# Reading a nanobody interface with an ABM domain protein

The starting design is a nanobody that lays its three CDR loops and part of its framework against an ABM domain-containing protein from Alphaproteobacteria. All structures and binding effects here are computed; none is measured.

Target sequence: MQPDDDRGPVLIEIEYRVEPARLAEFVSALRRFKSVRQRDGAIRWDVWEDVAEPGRVVETFVVESWVEHQRQHARVTRADQLDQETLHTFQLGGRPPVVRHLLRPS

Starting nanobody: QVQLVESGGGLVQPGGSLRLSCAASRSTLGNNYMGWYRQAPGKERESVASHFITGSTEYADSVKGRFTISRDNAKNTVYLQMNSLKPEDTAVYYCTTPDRLRYSWSWGQGTQVTVSS

Structure prediction before any mutation:
């Protein structure tokens, strides 16, 4: 996305893969991370689990203006960074999450 | 956005050693997770070594005891010391760190490591 091409809201979709036995623990950690997303401008935050693929979790939220999000530099605390590391430690094989940035069709 | 540049790859005989470096193009607080991943031909990219902001480290089982990750926060650089190299370690090696503004991760271009007699 370019600074001069603000096409409005961006839906962020983040896919995680965790051990099914640890799913509840992971979802709890992810829900605690909601406040970090909201402080960074996220709205309509939610978490979804895949009915067909145990351990596949999708976090979704909306950023209303991508240009403004990129311009605003929300402060990241050490606690936020530790929380993000905790989320990463749940990922099978150390896999970084898969992220999609989605726009409404024009 | 942080740009990452890996270096130090090359061709080495089994049992040899290499030291990889990953330099960040911008000075940032050295308080992020940093890690090394690798991708062999026809395989998925896999985690090799992780250095957490707490100072703790984790390694893939296949490299434990042979590889050591370290970081120098003053230089915004992470290292991977690879000893007792095996042909199975042949891969492109990448470093990575979180990209908070994109909710994603930044990756370098990779450095080739080839272990062959």
């Amino acid at each position: 996305m370019q600074p001069d091409d603000d096409r409005g809201p961006v839906l962020i979709e983040i896919e995680y893969r965790v051990e099914p036995a640890r799913l509840a623990e992971f979802v709890s950690a992810l829900r605690r991370f909601k406040s970090v997303r909201q402080r960074d401008g996220a709205i309509r935050w939610d978490v979804w689990e895949d009915v067909a693929e145990p351990g596949r979790v999708v976090e979704t939220f909306v950023v209303e203006s991508w240009v403004e999000h990129q311009r605003q530099h929300a402060r990241v605390t050490r606690a936020d960074q530790l929380d993000q590391e905790t989320l990463h430690t749940f990922q099978l094989g150390g896999r970084p999450p898969v992220v999609r940035h989605l726009l409404r069709p024009s | 956005q942080v740009q990452l540049v890996e270096s130090g790859g090359g061709l080495v005989q089994p049992g040899g050693s290499l030291r990889l470096s990953c330099a960040a193009s911008r000075s940032t607080l050295g308080n992020n997770y940093m890690g090394w991943y690798r991708q062999a031909p026809g395989k998925e990219r896999e985690s090799v070594a992780s250095h957490f902001i707490t100072g703790s480290t984790e390694y893939a089982d296949s490299v434990k005891g042979r590889f050591t990750i370290s970081r120098d926060n003053a230089k915004n650089t992470v290292y991977l010391q690879m000893n007792s190299l095996k042909p199975e370690d042949t891969a492109v090696y990448y470093c990575t760190t979180p990209d908070r503004l994109r909710y994603s991760w930044s990756w370098g271009q990779g450095t080739q490591v080839t272990v062959s007699s």

Numbering is sequential along each chain, with no antibody scheme. The binder's CDR3 sets Tyr103 among target Ile12, Phe61, Val63 and Trp66, with hydrogen bonds to target Asp40 and His69. CDR1 and CDR2 lie along the target helix bearing Gln81, Glu85 and His88, while the framework meets the target loop at Gly94 and Pro96.

Each candidate makes substitutions in the working design, the best binder so far, and is compared with it.

## CDR2 and its neighbouring loops

F52Y adds a hydroxyl to binder Phe52, which rests against target Glu85 and Thr89. Carrying it, the binder is predicted to be greatly impaired relative to the working design. No reliable pose emerges, so contacts cannot explain the loss.

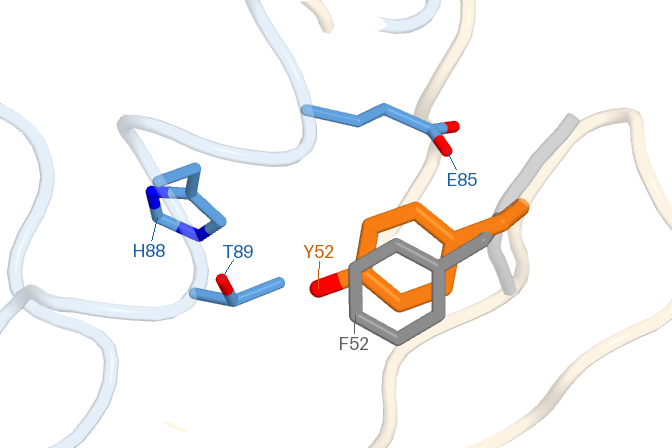
F52Y laid onto the earlier pose near target Glu85, His88 and Thr89, with the old side chain gray, the new orange and target residues blue. Here and below, any dashes link polar atoms that lie close in one sampled model; the text follows the consensus of the predictions, so the two can differ.

I53N+P98T+R100Y replaces an isoleucine lying against target Gln81, Leu82 and Glu85, a proline grazing Gln84 and an arginine touching Val76. Predicted binding is weakened. The binder shifts: Asn53 hydrogen-bonds to target Gln81, and Thr98 and Tyr100 to target Glu85. These polar contacts may not repay the lost isoleucine packing.

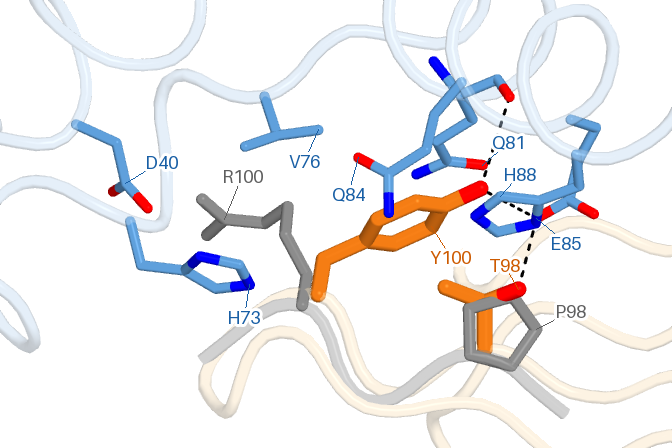
R100Y and P98T near target His73, Gln81, Glu85 and His88.

F52L+I53D+R100Q changes both hydrophobic CDR2 contacts with the target helix, plus the arginine on target Val76. This set is predicted to fall far short of the working design. Its placement is uncertain, though an aspartate near target Glu85 could be repelled.

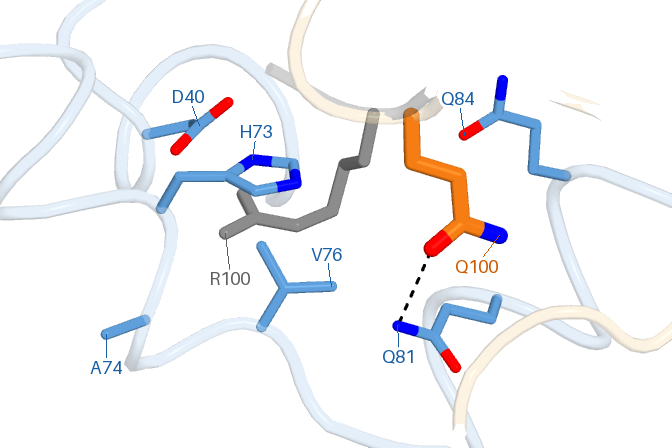
R100Q near target His73, Val76 and Gln84.

L101V shortens a binder residue whose backbone hydrogen-bonds to target His69. With this substitution, the nanobody ends up binding much worse in the prediction. Val101 keeps that bond and touches target Gln70 and His73, but binder Tyr103 loses its bond to target Asp40. The change may disturb how the nearby ring sits.

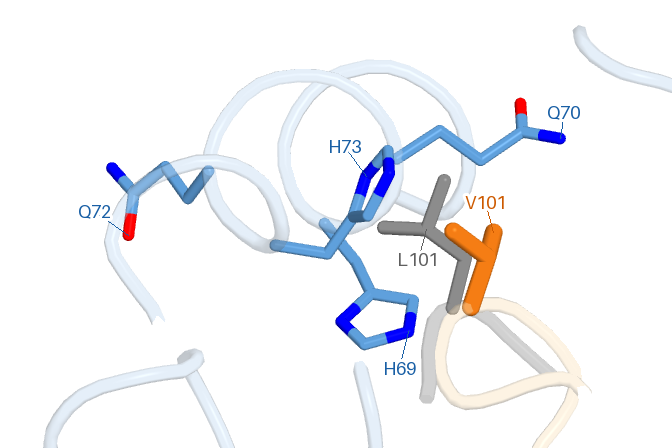
L101V beside target His69, Gln70 and His73.

F52W+R100K+S104K alters the residues touching target Glu85 and Thr89, Val76, and Val99, respectively. Carrying these, the binder is expected to be severely impaired. It finds no dependable pose; tryptophan may crowd the helix, but either lysine could also contribute.

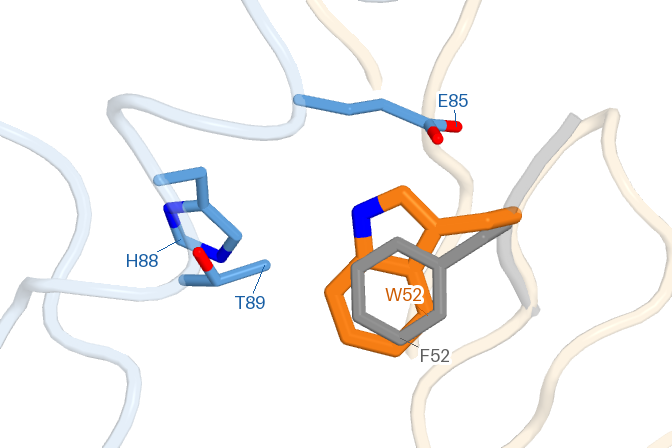
F52W laid onto the earlier pose near target Glu85, His88 and Thr89.

## The helix around target Gln81

Y33T+I53N+P98N removes a ring lying on target Glu85 and His88, the isoleucine on that helix and the proline near target Gln84. The computed verdict is much weaker binding. In a shifted pose, Asn98 meets target His88, but Thr33 only brushes target Glu85 and Asn53 has no lasting partner. Losing two substantial packing side chains probably loosens the hold on the helix.

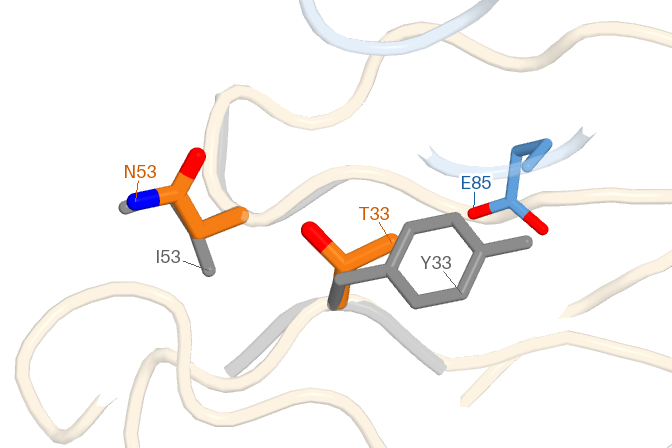
I53N and Y33T near target Glu85, with the old binder laid onto the new pose.

N32P+I53L+P98L changes the same isoleucine and proline, along with an asparagine that hydrogen-bonds to target Gln81. The set is predicted to underperform by a wide margin, with no trustworthy pose. Proline restricts the backbone, so adding one and removing another may reshape two loops.

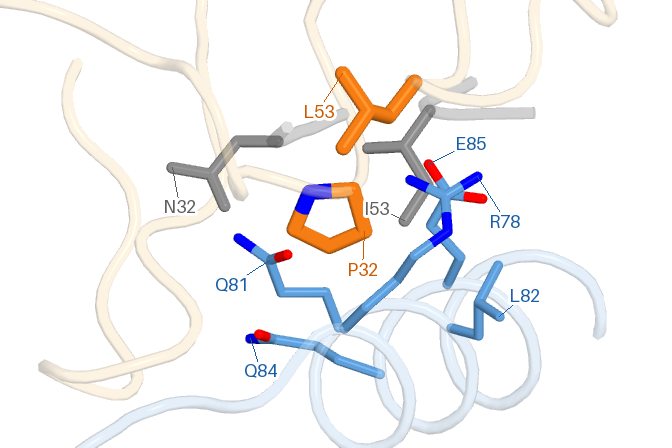
I53L and N32P laid onto the earlier pose near target Gln81, Leu82 and Glu85.

M34V+F52Y+R100Y replaces a methionine without stable target contact, the phenylalanine on target Glu85 and Thr89, and the arginine on target Val76. Here the nanobody ends up with better predicted binding and becomes the working design. Tyr100 spreads across target Val76, Gln81 and Gln84, Tyr52 rests on target Glu85, and Val34 stays out of contact. Broader packing by Tyr100 is a plausible reason, but both tyrosines appeared in earlier losing candidates, so context evidently matters.

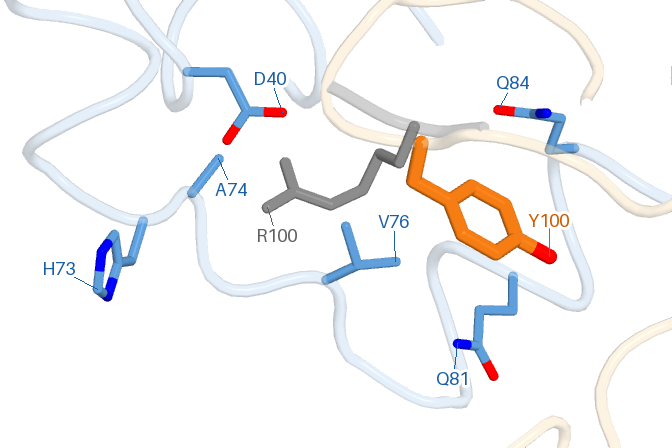
R100Y near target Val76, Gln81 and Gln84.

## CDR3 and the pocket around target His69

Y52N+L101I+S104G changes the tyrosine on target Glu85, the leucine on target His69 and Gln70, and the serine on target Val99. Carrying these, the binder is about unchanged in predicted binding, and the working design stays. Asn52 still touches target Glu85, Ile101 adds a backbone bond to target His73, and Gly104 scarcely reaches target Val99. Small gains and losses may cancel.

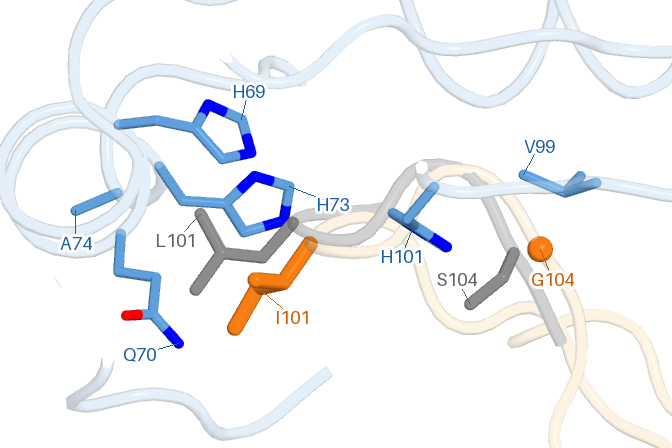
L101I and S104G near target His69, His73 and Val99.

L101K+R102T+Y103V replaces two residues whose backbones bond to target His69 and His101, plus the tyrosine filling the hydrophobic pocket. Modelled binding is sharply weakened, and no convincing pose remains. Valine is probably too short to replace the ring, although its effect is not isolated.

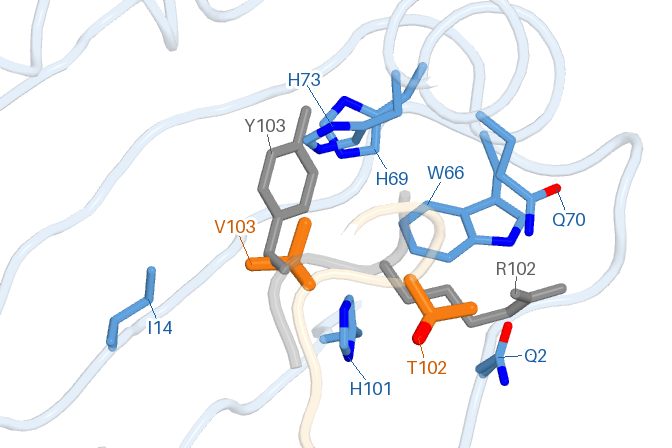
Y103V and R102T near target Trp66, His69 and His101.

T54H+Y100A+Y103F alters a threonine skimming the target helix, the ring across target Val76, Gln81 and Gln84, and the pocket tyrosine. This set is predicted to trail the working design badly. His54 and Ala100 make only faint contact, while Phe103 fills the pocket without a hydrogen bond to target His69. The missing ring at 100, the missing hydroxyl at 103, or both could be responsible.

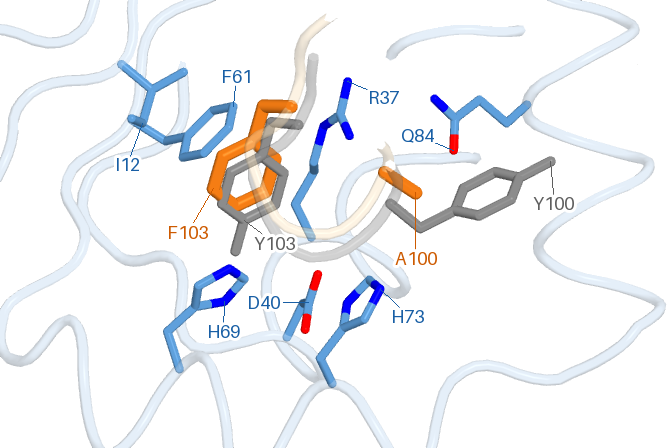
Y103F and Y100A near target Asp40, Phe61, His69 and Gln84.

N31D+P98L+Y100R changes light contacts with target Arg78 and Gln84 and returns the ring on target Val76 to arginine. As for this candidate, it ends up with far worse predicted binding. Without a settled pose the cause is unclear, though binder Pro98 may help shape CDR3.

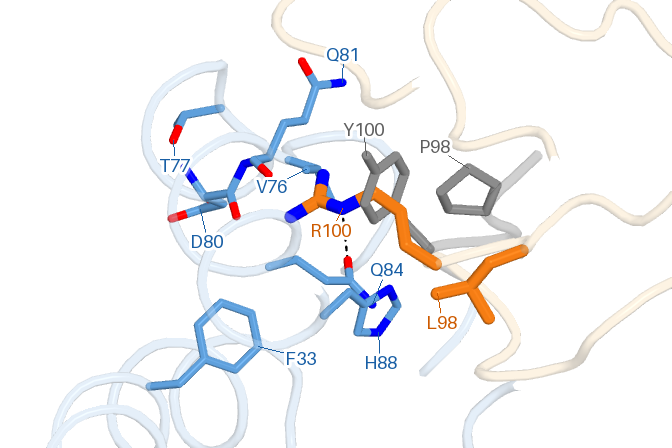
Y100R and P98L near target Val76, Gln81, Gln84 and His88.

N31G+Y52F+Y100R removes the side chain grazing target Arg78 and reverts the tyrosines on target Glu85 and Val76. Carrying this combination, the binder is predicted to be impaired. Gly31 has no stable partner, Phe52 regains target Thr89, and Arg100 bonds to target His73 and Gln84 but does not cover Gln81. This suggests that one or both tyrosines help, although the glycine complicates the comparison.

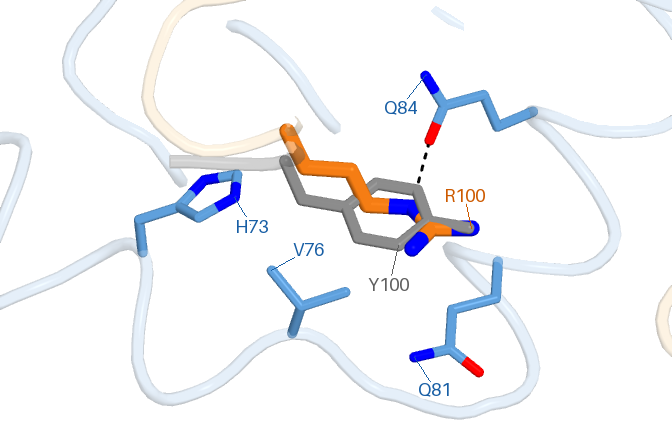
Y100R beside target His73, Val76, Gln81 and Gln84.

## The rim of the interface

E58K reverses the charge of a CDR2 residue with no persistent target contact. Predicted binding is improved, and the substitution is carried forward. Lys58 also has no steady partner, while binder Arg102 gains packing and a hydrogen bond with target Gln2. The gain belongs to this one substitution, perhaps through longer-range electrostatics, since the target helix facing CDR2 carries acidic Glu85.

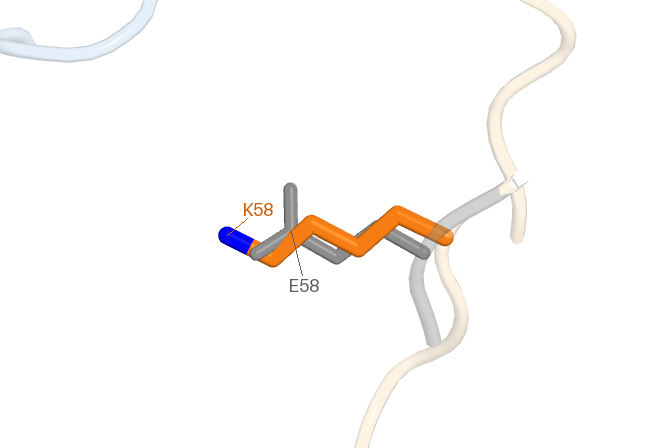
E58K, with no target residue close enough to be drawn.

L29I+G30S+S104T changes two CDR1 residues off the interface and a serine now just brushing target Val99 and His101. The set is expected to underperform the working design. Thr104 lies more fully against both, but binder Tyr103 loses its bond to target Asp40. Extra bulk may nudge the pocket ring, or losing glycine may strain CDR1.

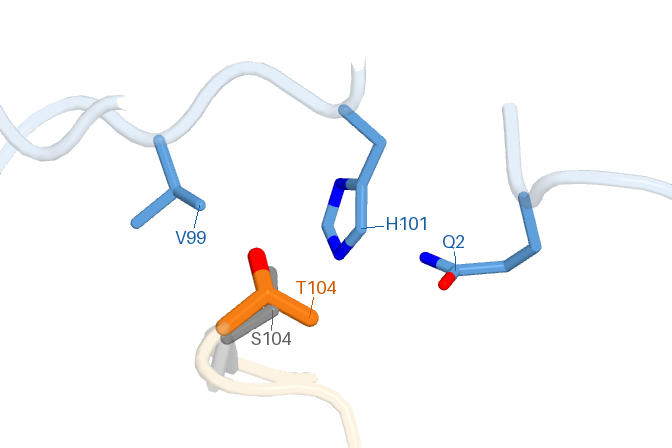
S104T near target Gln2, Val99 and His101.

T28N+L29I+W105F alters two CDR1 residues without lasting contacts and the tryptophan against target His88 and Pro96. With these, the nanobody ends up binding better in the prediction, and all three enter the working design. Phe105 keeps the same partners, while Asn28 and Ile29 gain none. The contacts do not explain the improvement.

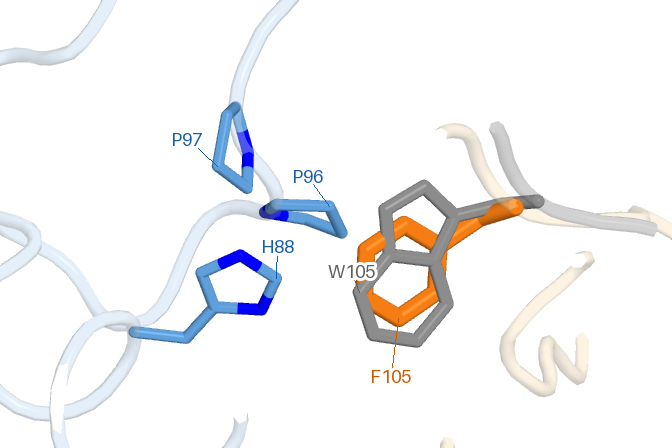
W105F beside target His88, Pro96 and Pro97.

## Across the pocket and the helix

L101I+Y103D+F105L replaces the leucine along target His69, Gln70 and His73, the pocket tyrosine, and the ring on target His88 and Pro96. Carrying these, the binder is predicted to be heavily impaired and has no reliable placement. The cost of burying aspartate among hydrophobic side chains is a likely contributor.

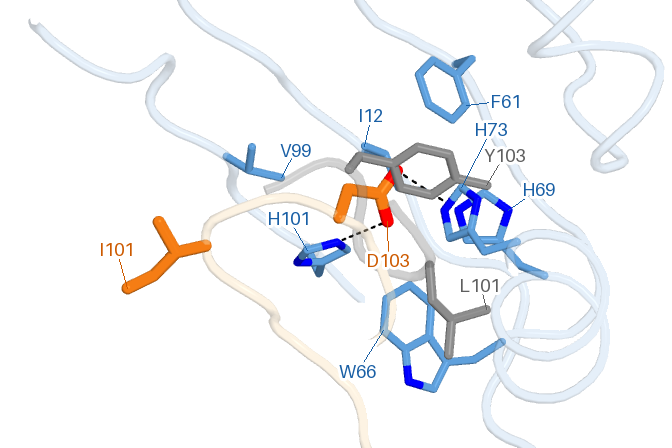
Y103D and L101I near target Ile12, Phe61, Trp66 and His69.

Y33R+I53V+F105W changes a tyrosine now grazing target Glu85, the isoleucine spanning target Arg78, Gln81, Leu82 and Glu85, and the ring on target His88 and Pro96. Computed binding is much weakened. Arg33 lies against target Glu85 and Trp105 keeps the ring's partners, but Val53 no longer reaches target Gln81. Reduced helix coverage may matter, though it hardly explains so large a loss.

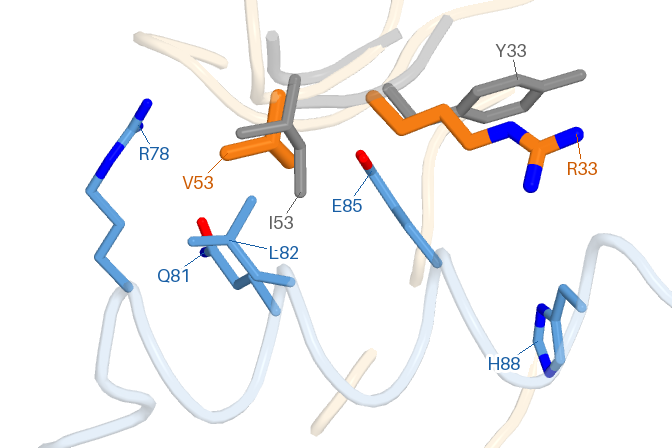
I53V and Y33R near target Arg78, Gln81, Leu82 and Glu85.

N32Q+Y33K+Y100T replaces an asparagine bonded to target Arg78, the tyrosine near target Glu85, and the ring across target Val76, Gln81 and Gln84. This set is predicted to rank far below the working design. Its pose is unresolved, but threonine probably cannot span the surface that the ring covers.

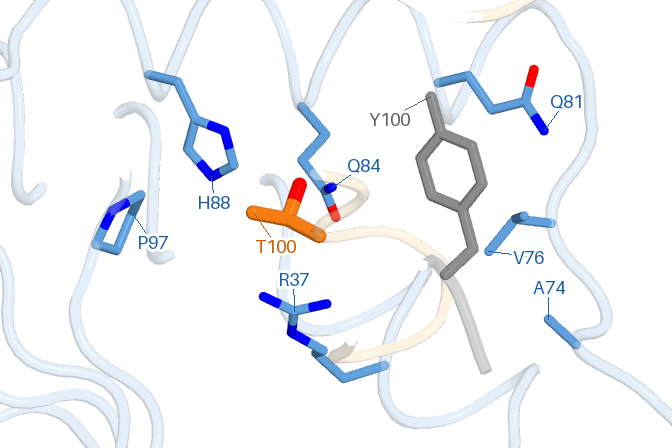
Y100T laid onto the earlier pose near target Val76, Gln81 and Gln84.

## The whole interface

The best design carries T28N+L29I+M34V+F52Y+E58K+R100Y+W105F. It is predicted to bind far better than the starting nanobody, and its interface is modelled with confidence.

Final nanobody: QVQLVESGGGLVQPGGSLRLSCAASRSNIGNNYVGWYRQAPGKERESVASHYITGSTKYADSVKGRFTISRDNAKNTVYLQMNSLKPEDTAVYYCTTPDYLRYSFSWGQGTQVTVSS

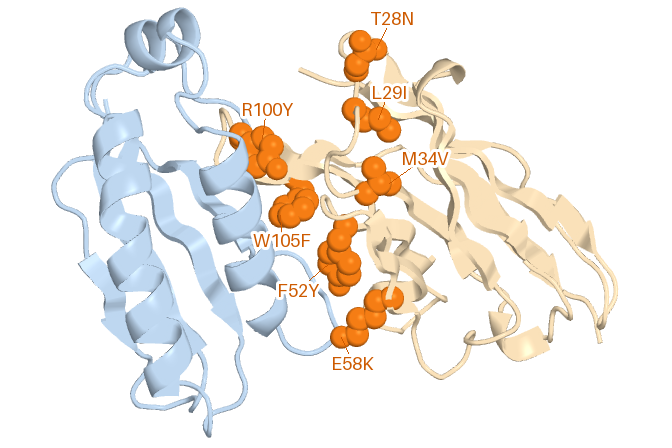
The final complex, with the target pale blue, the binder pale orange and side chains that differ from the start as orange spheres.

The predictions favor tyrosine at binder position 103, where the ring fills a hydrophobic pocket and can hydrogen-bond to target Asp40 and His69. Every candidate replacing it fares far worse, although each includes other substitutions. Nearby they favor Tyr100 across target Val76, Gln81 and Gln84, Leu101 along target His69, and Phe105 against target His88 and Pro96.

On the target helix, they favor hydrophobic Ile53, flanked by Asn31 and Asn32 bonding to target Arg78. Binder position 52 depends on context: tyrosine loses alone yet belongs to the best design. Framework Tyr37 and Trp107 cover target Pro96 but are untested. Outside the contact surface, lysine is preferred to glutamate at binder position 58.

The predictions disfavor valine at binder position 101. They also disfavor combinations that replace Ile53 or Pro98, remove the ring at 33 or 100, or put a small or charged side chain at 103.